The target was a cytosolic fatty-acid binding protein domain-containing protein from Euteleosteomorpha.

Target sequence: MERKIPDFAGTWKMKSSENFEELLKALETLSIRTFTSVRTTHWETDSKISCEQTLQKGEGPKTAWTREITNDGELILTMSADDVVCTRVYVRE

Starting nanobody binder, numbered sequentially rather than by an antibody scheme: QVQLVESGGGLVQPGRSLRLSCAASGYTIEIVSNAWYRQAPGKQRELVASINLAELAQYADSVKGRFTISRDNGKNTVYLQMNSLKPEDTAVYYCNVDDDDYWGQGTQVTVSS

In silico complex, binder last:
Amino acid sequence: MERKIPDFAGTWKMKSSENFEELLKALETLSIRTFTSVRTTHWETDSKISCEQTLQKGEGPKTAWTREITNDGELILTMSADDVVCTRVYVRE
Amino acid sequence: QVQLVESGGGLVQPGRSLRLSCAASGYTIEIVSNAWYRQAPGKQRELVASINLAELAQYADSVKGRFTISRDNGKNTVYLQMNSLKPEDTAVYYCNVDDDDYWGQGTQVTVSS
């Protein structure tokens, strides 16, 4: 089965959001001072892309996110700061 | 069709402020990272500020404390508030969405006496 890179363009409407307030709290506590970071991007599957962002200088959370379009056409967005994970689900409008 | 339209550039004196806007259509900006880059004559394009999916912002050392990146997901728009402008900030400023090849056409900022 041949699979093209998922098309993330277009208009997406949020269906659900879990743990976002805890994610914001983790980011506010840890992310005050730094600028320079390295991003690493890789495909986990044909439909899921992951990105990780790590500070080159100073201290702060390691952040990561993934975007995946399911077979049902929903977008699952996962965002993390260290061990705090937020999951959001979107549908196309 | 994805479009990014920058606005808010202009000619200003040192010490003044400008606010740049990047209105996006055809892409939902909240699901990706957004960034501002700039390019001065004879120099390579450089990252000025970025904001990730979790709203964490990053800045070049040369603008930290003076510039603020933000976004309004309801208006699908990314902003760059530029305070205490210096002649060294003179450049064309470009909006970028998600390291993909989506770029605006740029808006000129000139800081001069």

All structures and binding outcomes here were computed, not measured.

For the binder carrying S33P+A54P, association with the target was predicted to be favored over the starting sequence. Both original residues had only grazed the target. In CDR1, P33 now rested against target W65, while in CDR2, P54 met target L23, L27 and M79. Binder N52 also gained hydrogen bonds to target Q53 and W65. Proline offers a nonpolar ring and restricts the backbone, and either property may have helped, though neither substitution could be credited alone. This design became the parent sequence.

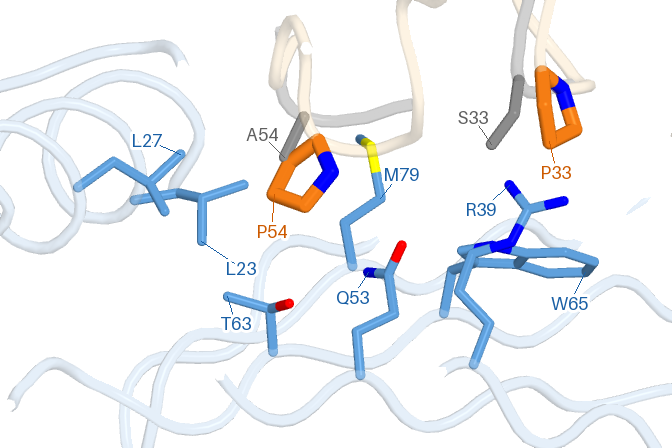
S33P+A54P, with old side chains gray, new ones orange and target residues blue, including L23, L27, W65 and M79. Throughout, dashed lines are the polar contacts of just the one model drawn; the text counts only contacts that most of the models share.

L53D+D99N made predicted binding far weaker, and the pair was dropped. In CDR2, L53 had lain against target W65 and M79, but aspartate kept only M79. In CDR3, neutral N99 lost the salt bridge to target R39. Placing a charge on a hydrophobic patch and breaking an ion pair were both plausible costs.

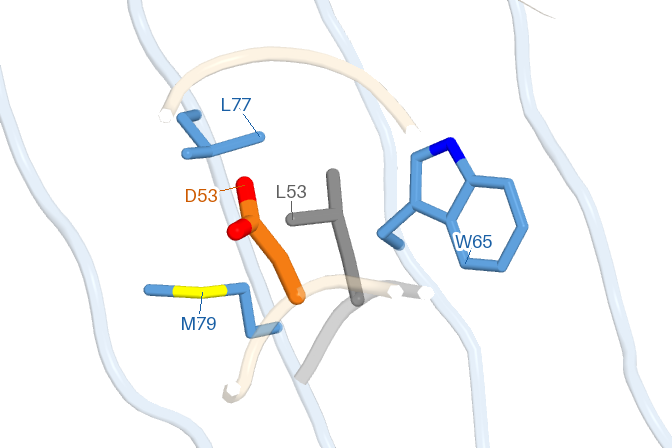
L53D beside target W65, L77 and M79.

When the binder underwent I31S+L53Y, its complex was expected to form much less readily, so the parent sequence stayed. I31 in CDR1 had nestled among target R67, L75 and Y90, where the small, polar serine made almost no contact. Y53 reached further than leucine, adding target T63 and hydrogen bonds to the backbone of target A64 and S80. These additions did not rescue the pair, perhaps because the hydrophobic site around binder position 31 was left unfilled.

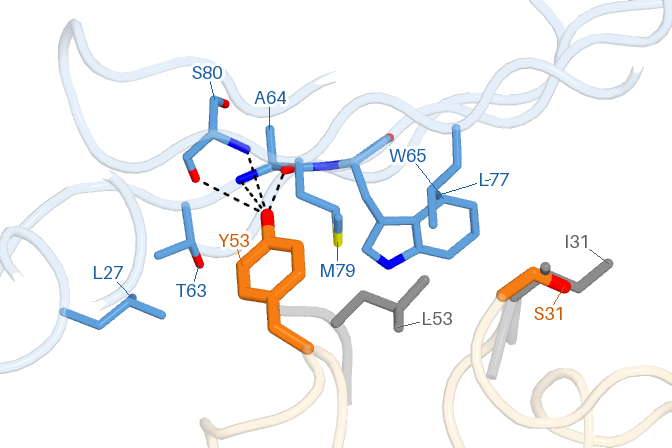
I31S+L53Y, with target T63, A64, W65, M79 and S80.

After A57W+Y59A in CDR2, the predicted affinity was about the same, and neither substitution was kept. A57 had only skimmed the target, and tryptophan found no stable partner. A59 largely gave up the tyrosine's contact with target T34. Neither side chain seemed important in this parent sequence, although opposing effects could have cancelled.

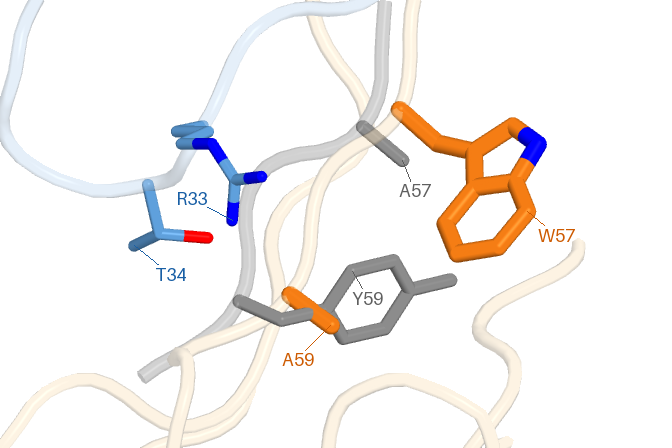
A57W+Y59A near target R33 and T34.

Bearing E55G+Q58E in CDR2, the binder was predicted to bind more strongly, and it became the new parent sequence. Position 55 made little contact as either glutamate or glycine. Q58 had leaned on target F35; E58 kept that contact, added target T34, and hydrogen-bonded to the target's T36 and S37 backbone and S37 side chain. A carboxylate is a good acceptor for backbone amides and hydroxyls, which suggested a reason for the gain, though glycine's flexibility may also have contributed.

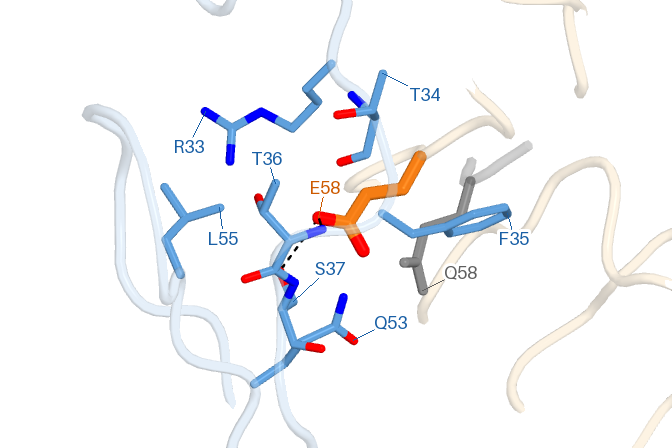
Q58E beside target T34, F35, T36 and S37.

For the binder carrying I31L, predicted association was on par with the parent sequence, which was retained. Leucine preserved the contacts with target W12, L75 and Y90 and the backbone hydrogen bond to target R67, while losing target F8. The site apparently accepted either branching pattern in an aliphatic side chain of this size.

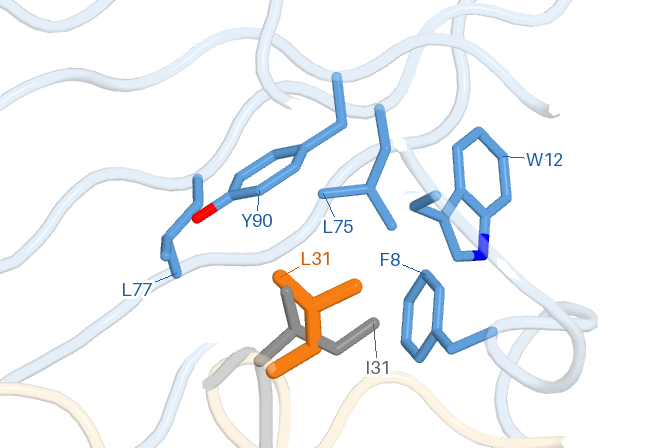
I31L among target F8, W12, L75 and Y90.

P54K made modelled binding much weaker and was discarded. Proline had fitted against target L23, T63, W65 and M79. Lysine lost W65, although it reached target L27 and hydrogen-bonded to the backbone of target A64. Nearby, binder N52 lost its hydrogen bond to target T63. A flexible, charged chain was probably a poor replacement for a compact ring in these largely nonpolar surroundings.

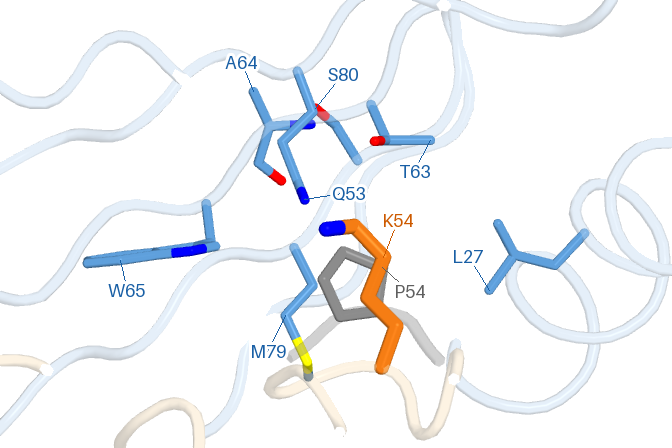
P54K, with target L27, T63, A64, W65 and M79.

When the binder underwent I31Y, the complex was predicted to form far less readily, and I31 stayed. Tyrosine formed hydrogen bonds to target W12 and the backbone of target F8, but lost isoleucine's contact with target Y90 and its backbone hydrogen bond to target R67. Binder Y27 also lost target F8, and binder E30 its salt bridge to target R88. The larger ring seemed to disturb its CDR1 neighbors by more than its new bonds could repay.

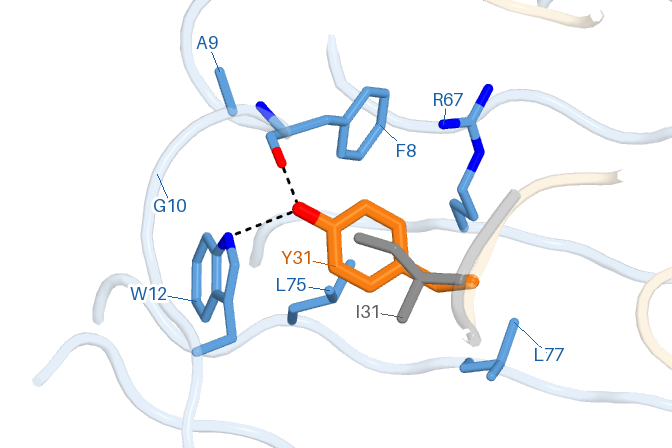
I31Y among target F8, W12, R67, L75 and L77.

After L53P, the computed affinity was higher, and this substitution entered the parent sequence. Proline kept leucine's contacts with target W65 and M79 but gave up target L77. In CDR1, binder I31 picked up L77 while losing target W12, and both I31 and V32 settled against target R67. Since position 53 itself touched less of the target, the benefit may have come from stiffening CDR2 beside P54 or from letting CDR1 sit differently.

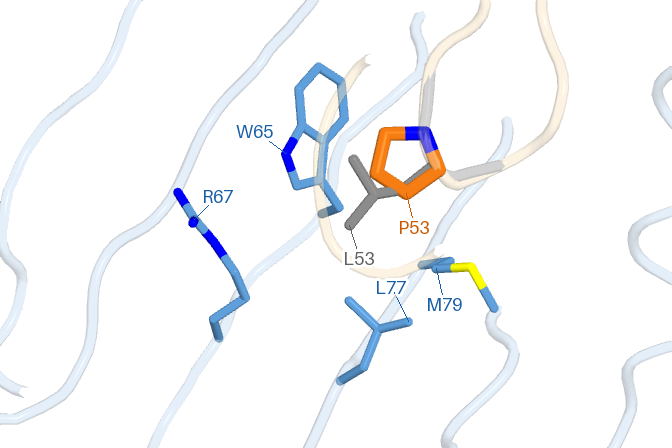
L53P, with target W65, R67, L77 and M79.

Bearing Y27E+E58K, the binder was predicted to bind far less strongly, and the pair was set aside. Y27 in CDR1 had covered target F8 and A9, and E58 had hydrogen-bonded to target T36, S37 and Q53. The variant could not be placed reliably on the target, so its contacts were unknown. Losing the aromatic ring could have mattered, as could replacing a hydrogen-bond acceptor with a positively charged donor.

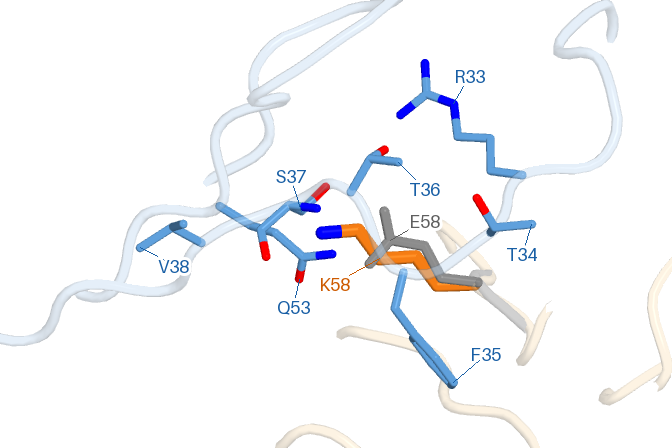
E58K, laid onto the parent sequence's pose, near target R33, T36, S37 and Q53.

For the binder carrying P53I+L56N, predicted association was disfavored relative to the parent sequence, which remained in place. Isoleucine added target R67 and L77 to proline's contacts, but binder I31 lost both and V32 lost R67. In CDR2, L56 had touched target L30, R33 and T63, whereas asparagine kept only L30. The reversal of the CDR1 shift seen with L53P hinted that position 53 was involved, without isolating it.

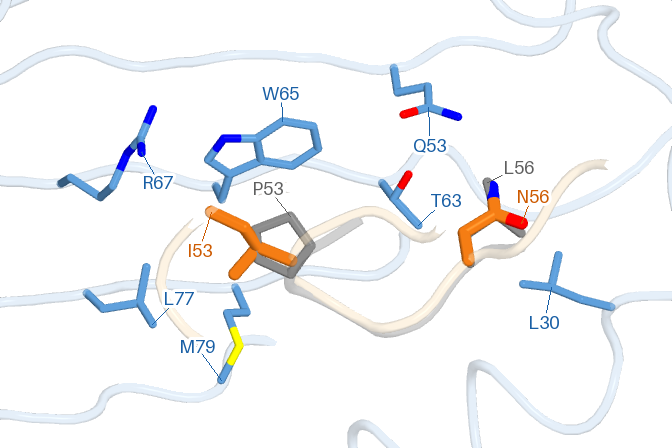
P53I+L56N, with target L30, T63, W65, R67 and L77.

Y27L+L56Q made predicted binding weaker and was not carried forward. Leucine at binder position 27 still reached target A9 but no longer F8. Q56 lost target R33 and formed hydrogen bonds to target Q53 and T63, while binder E58 lost its own bond to Q53. The missing aromatic contact was one possible cost, and a polar side chain competing with E58 was another.

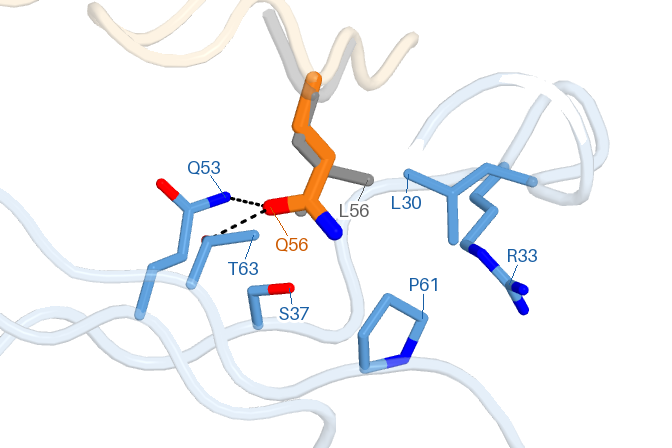
L56Q near target L30, R33, Q53 and T63.

When the binder underwent E58H+D98W, its complex was expected to form much less readily, and the parent sequence stood. Histidine touched target F35 and bonded to its backbone, but lost glutamate's hydrogen bonds to target T36, S37 and Q53. In CDR3, W98 traded a salt bridge with target R67 for contact with target R39. Binder D99 and D100 paired with R67 instead, so the unreplaced bonds at position 58 were perhaps the larger loss.

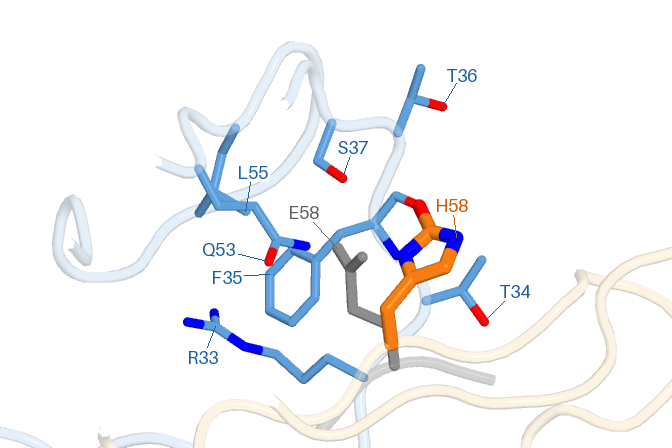
E58H beside target F35, T36, S37 and Q53.

After L56A, the modelled affinity was essentially unchanged, and L56 was retained. Alanine scarcely reached target L30 and T63, and binder E58 again lost its hydrogen bond to target Q53. Neither leucine's bulk nor that bond therefore appeared essential. The earlier losses with N56 and Q56 more likely reflected their polarity or the substitutions accompanying them.

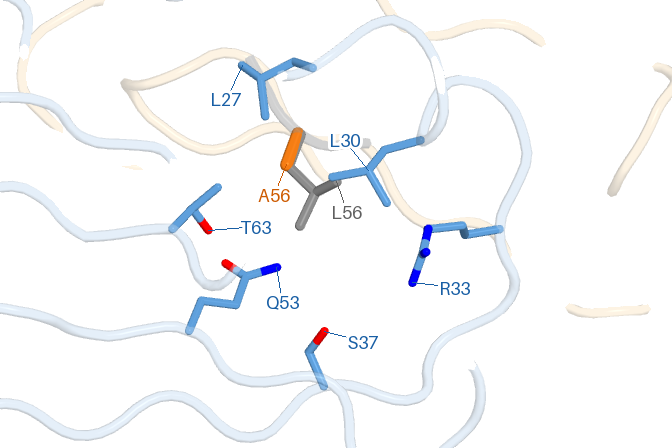
L56A, with target L30, R33, Q53 and T63.

Bearing P53I+E58D, the binder was predicted to bind less strongly, and both substitutions were dropped. I53 again took over target R67 and L77 at CDR1's expense. The shorter aspartate kept hydrogen bonds to target S37 and Q53 and gained a salt bridge to target R33, but lost the bonds to the target's T36 and S37 backbone. Glutamate's reach may have mattered beyond its charge, although P53I could also have explained the decline.

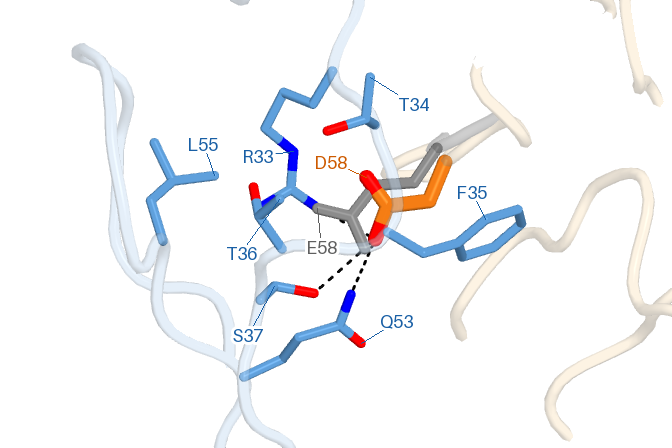
E58D near target R33, F35, T36, S37 and Q53.

For the binder carrying A57Q+D98I, computed association was less favorable than for the parent sequence, so the pair was discarded. Position 57 remained at the margin of the interface. I98 lay against target R39 but could not replace aspartate's salt bridge to target R67. That lost charge pairing was the likelier cause, though it was not tested alone.

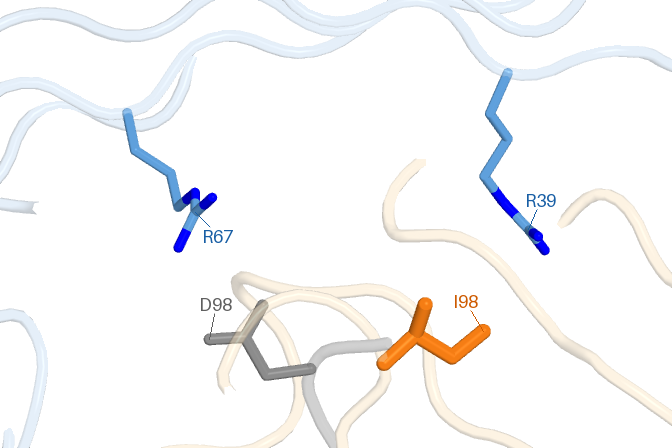
D98I, with target R39 and R67.

N52L made predicted binding far weaker, and N52 stayed. This CDR2 asparagine had hydrogen-bonded to target Q53 and T63 while resting against target W65. Leucine, similar in size but without polar groups, kept only the W65 contact. Binder P54 and L56 also lost target T63, suggesting that the amide's bonds helped seat the whole loop.

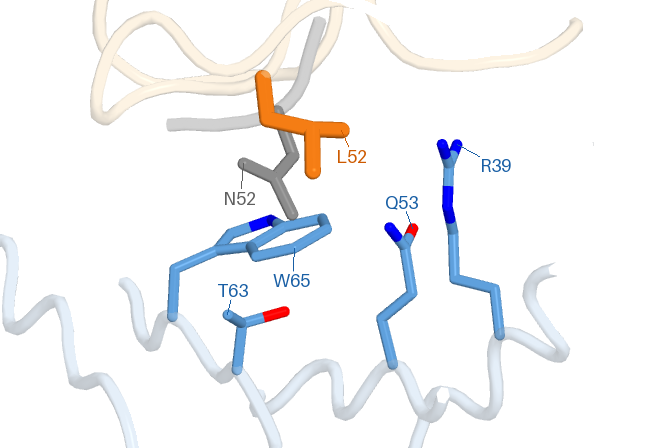
N52L among target R39, Q53, T63 and W65.

When the binder underwent G26A in CDR1, its complex was predicted to form about as readily, and the parent sequence was kept. Both residues made the same backbone-to-backbone hydrogen bond with target G10, which the added methyl group apparently neither helped nor hindered.

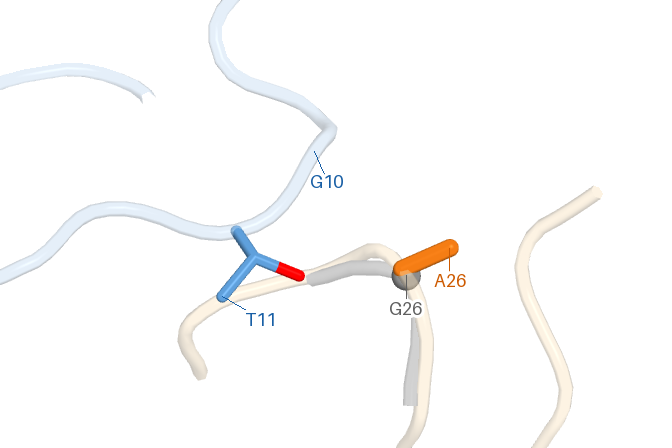
G26A beside target G10 and T11.

The best design overall carried S33P+L53P+A54P+E55G+Q58E. It was predicted to bind far better than the starting sequence, with a confidently modelled interface.

Final sequence: QVQLVESGGGLVQPGRSLRLSCAASGYTIEIVPNAWYRQAPGKQRELVASINPPGLAEYADSVKGRFTISRDNGKNTVYLQMNSLKPEDTAVYYCNVDDDDYWGQGTQVTVSS

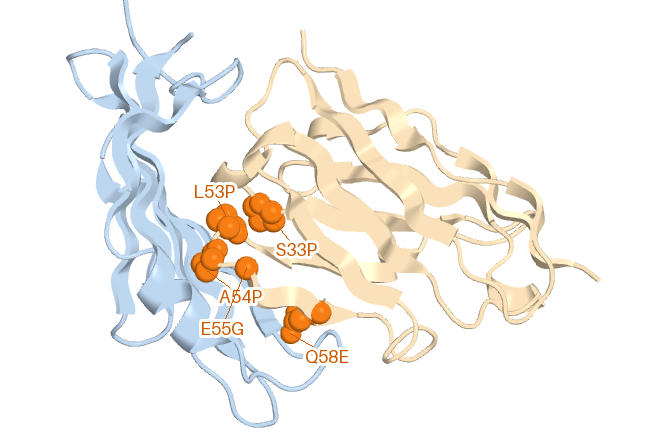
The whole final complex, with the target pale blue, the binder pale orange and the side chains that differ from the start as orange spheres.

Against this target, the predictions favored compact nonpolar side chains on the hydrophobic surface. Binder position 31 suited isoleucine or leucine near target L75 and Y90, and prolines at binder positions 33, 53 and 54 gathered around target W65. Tyrosine at 31 and lysine at 54 were strongly disfavored, even though each made new hydrogen bonds.

The predictions also favored specific polar partners, most clearly binder N52 for target Q53 and T63. Evidence from paired substitutions supported binder E58 for target T36 and S37, the aspartates at binder positions 98 and 99 for target R67 and R39, and aromatic binder Y27 for target F8. Binder positions 26 and 56 tolerated alanine, and 57 made little contact. The changes to avoid, on these predictions, were adding charge or excess bulk to the hydrophobic sites and removing the polar groups that appeared to hold the loops in place.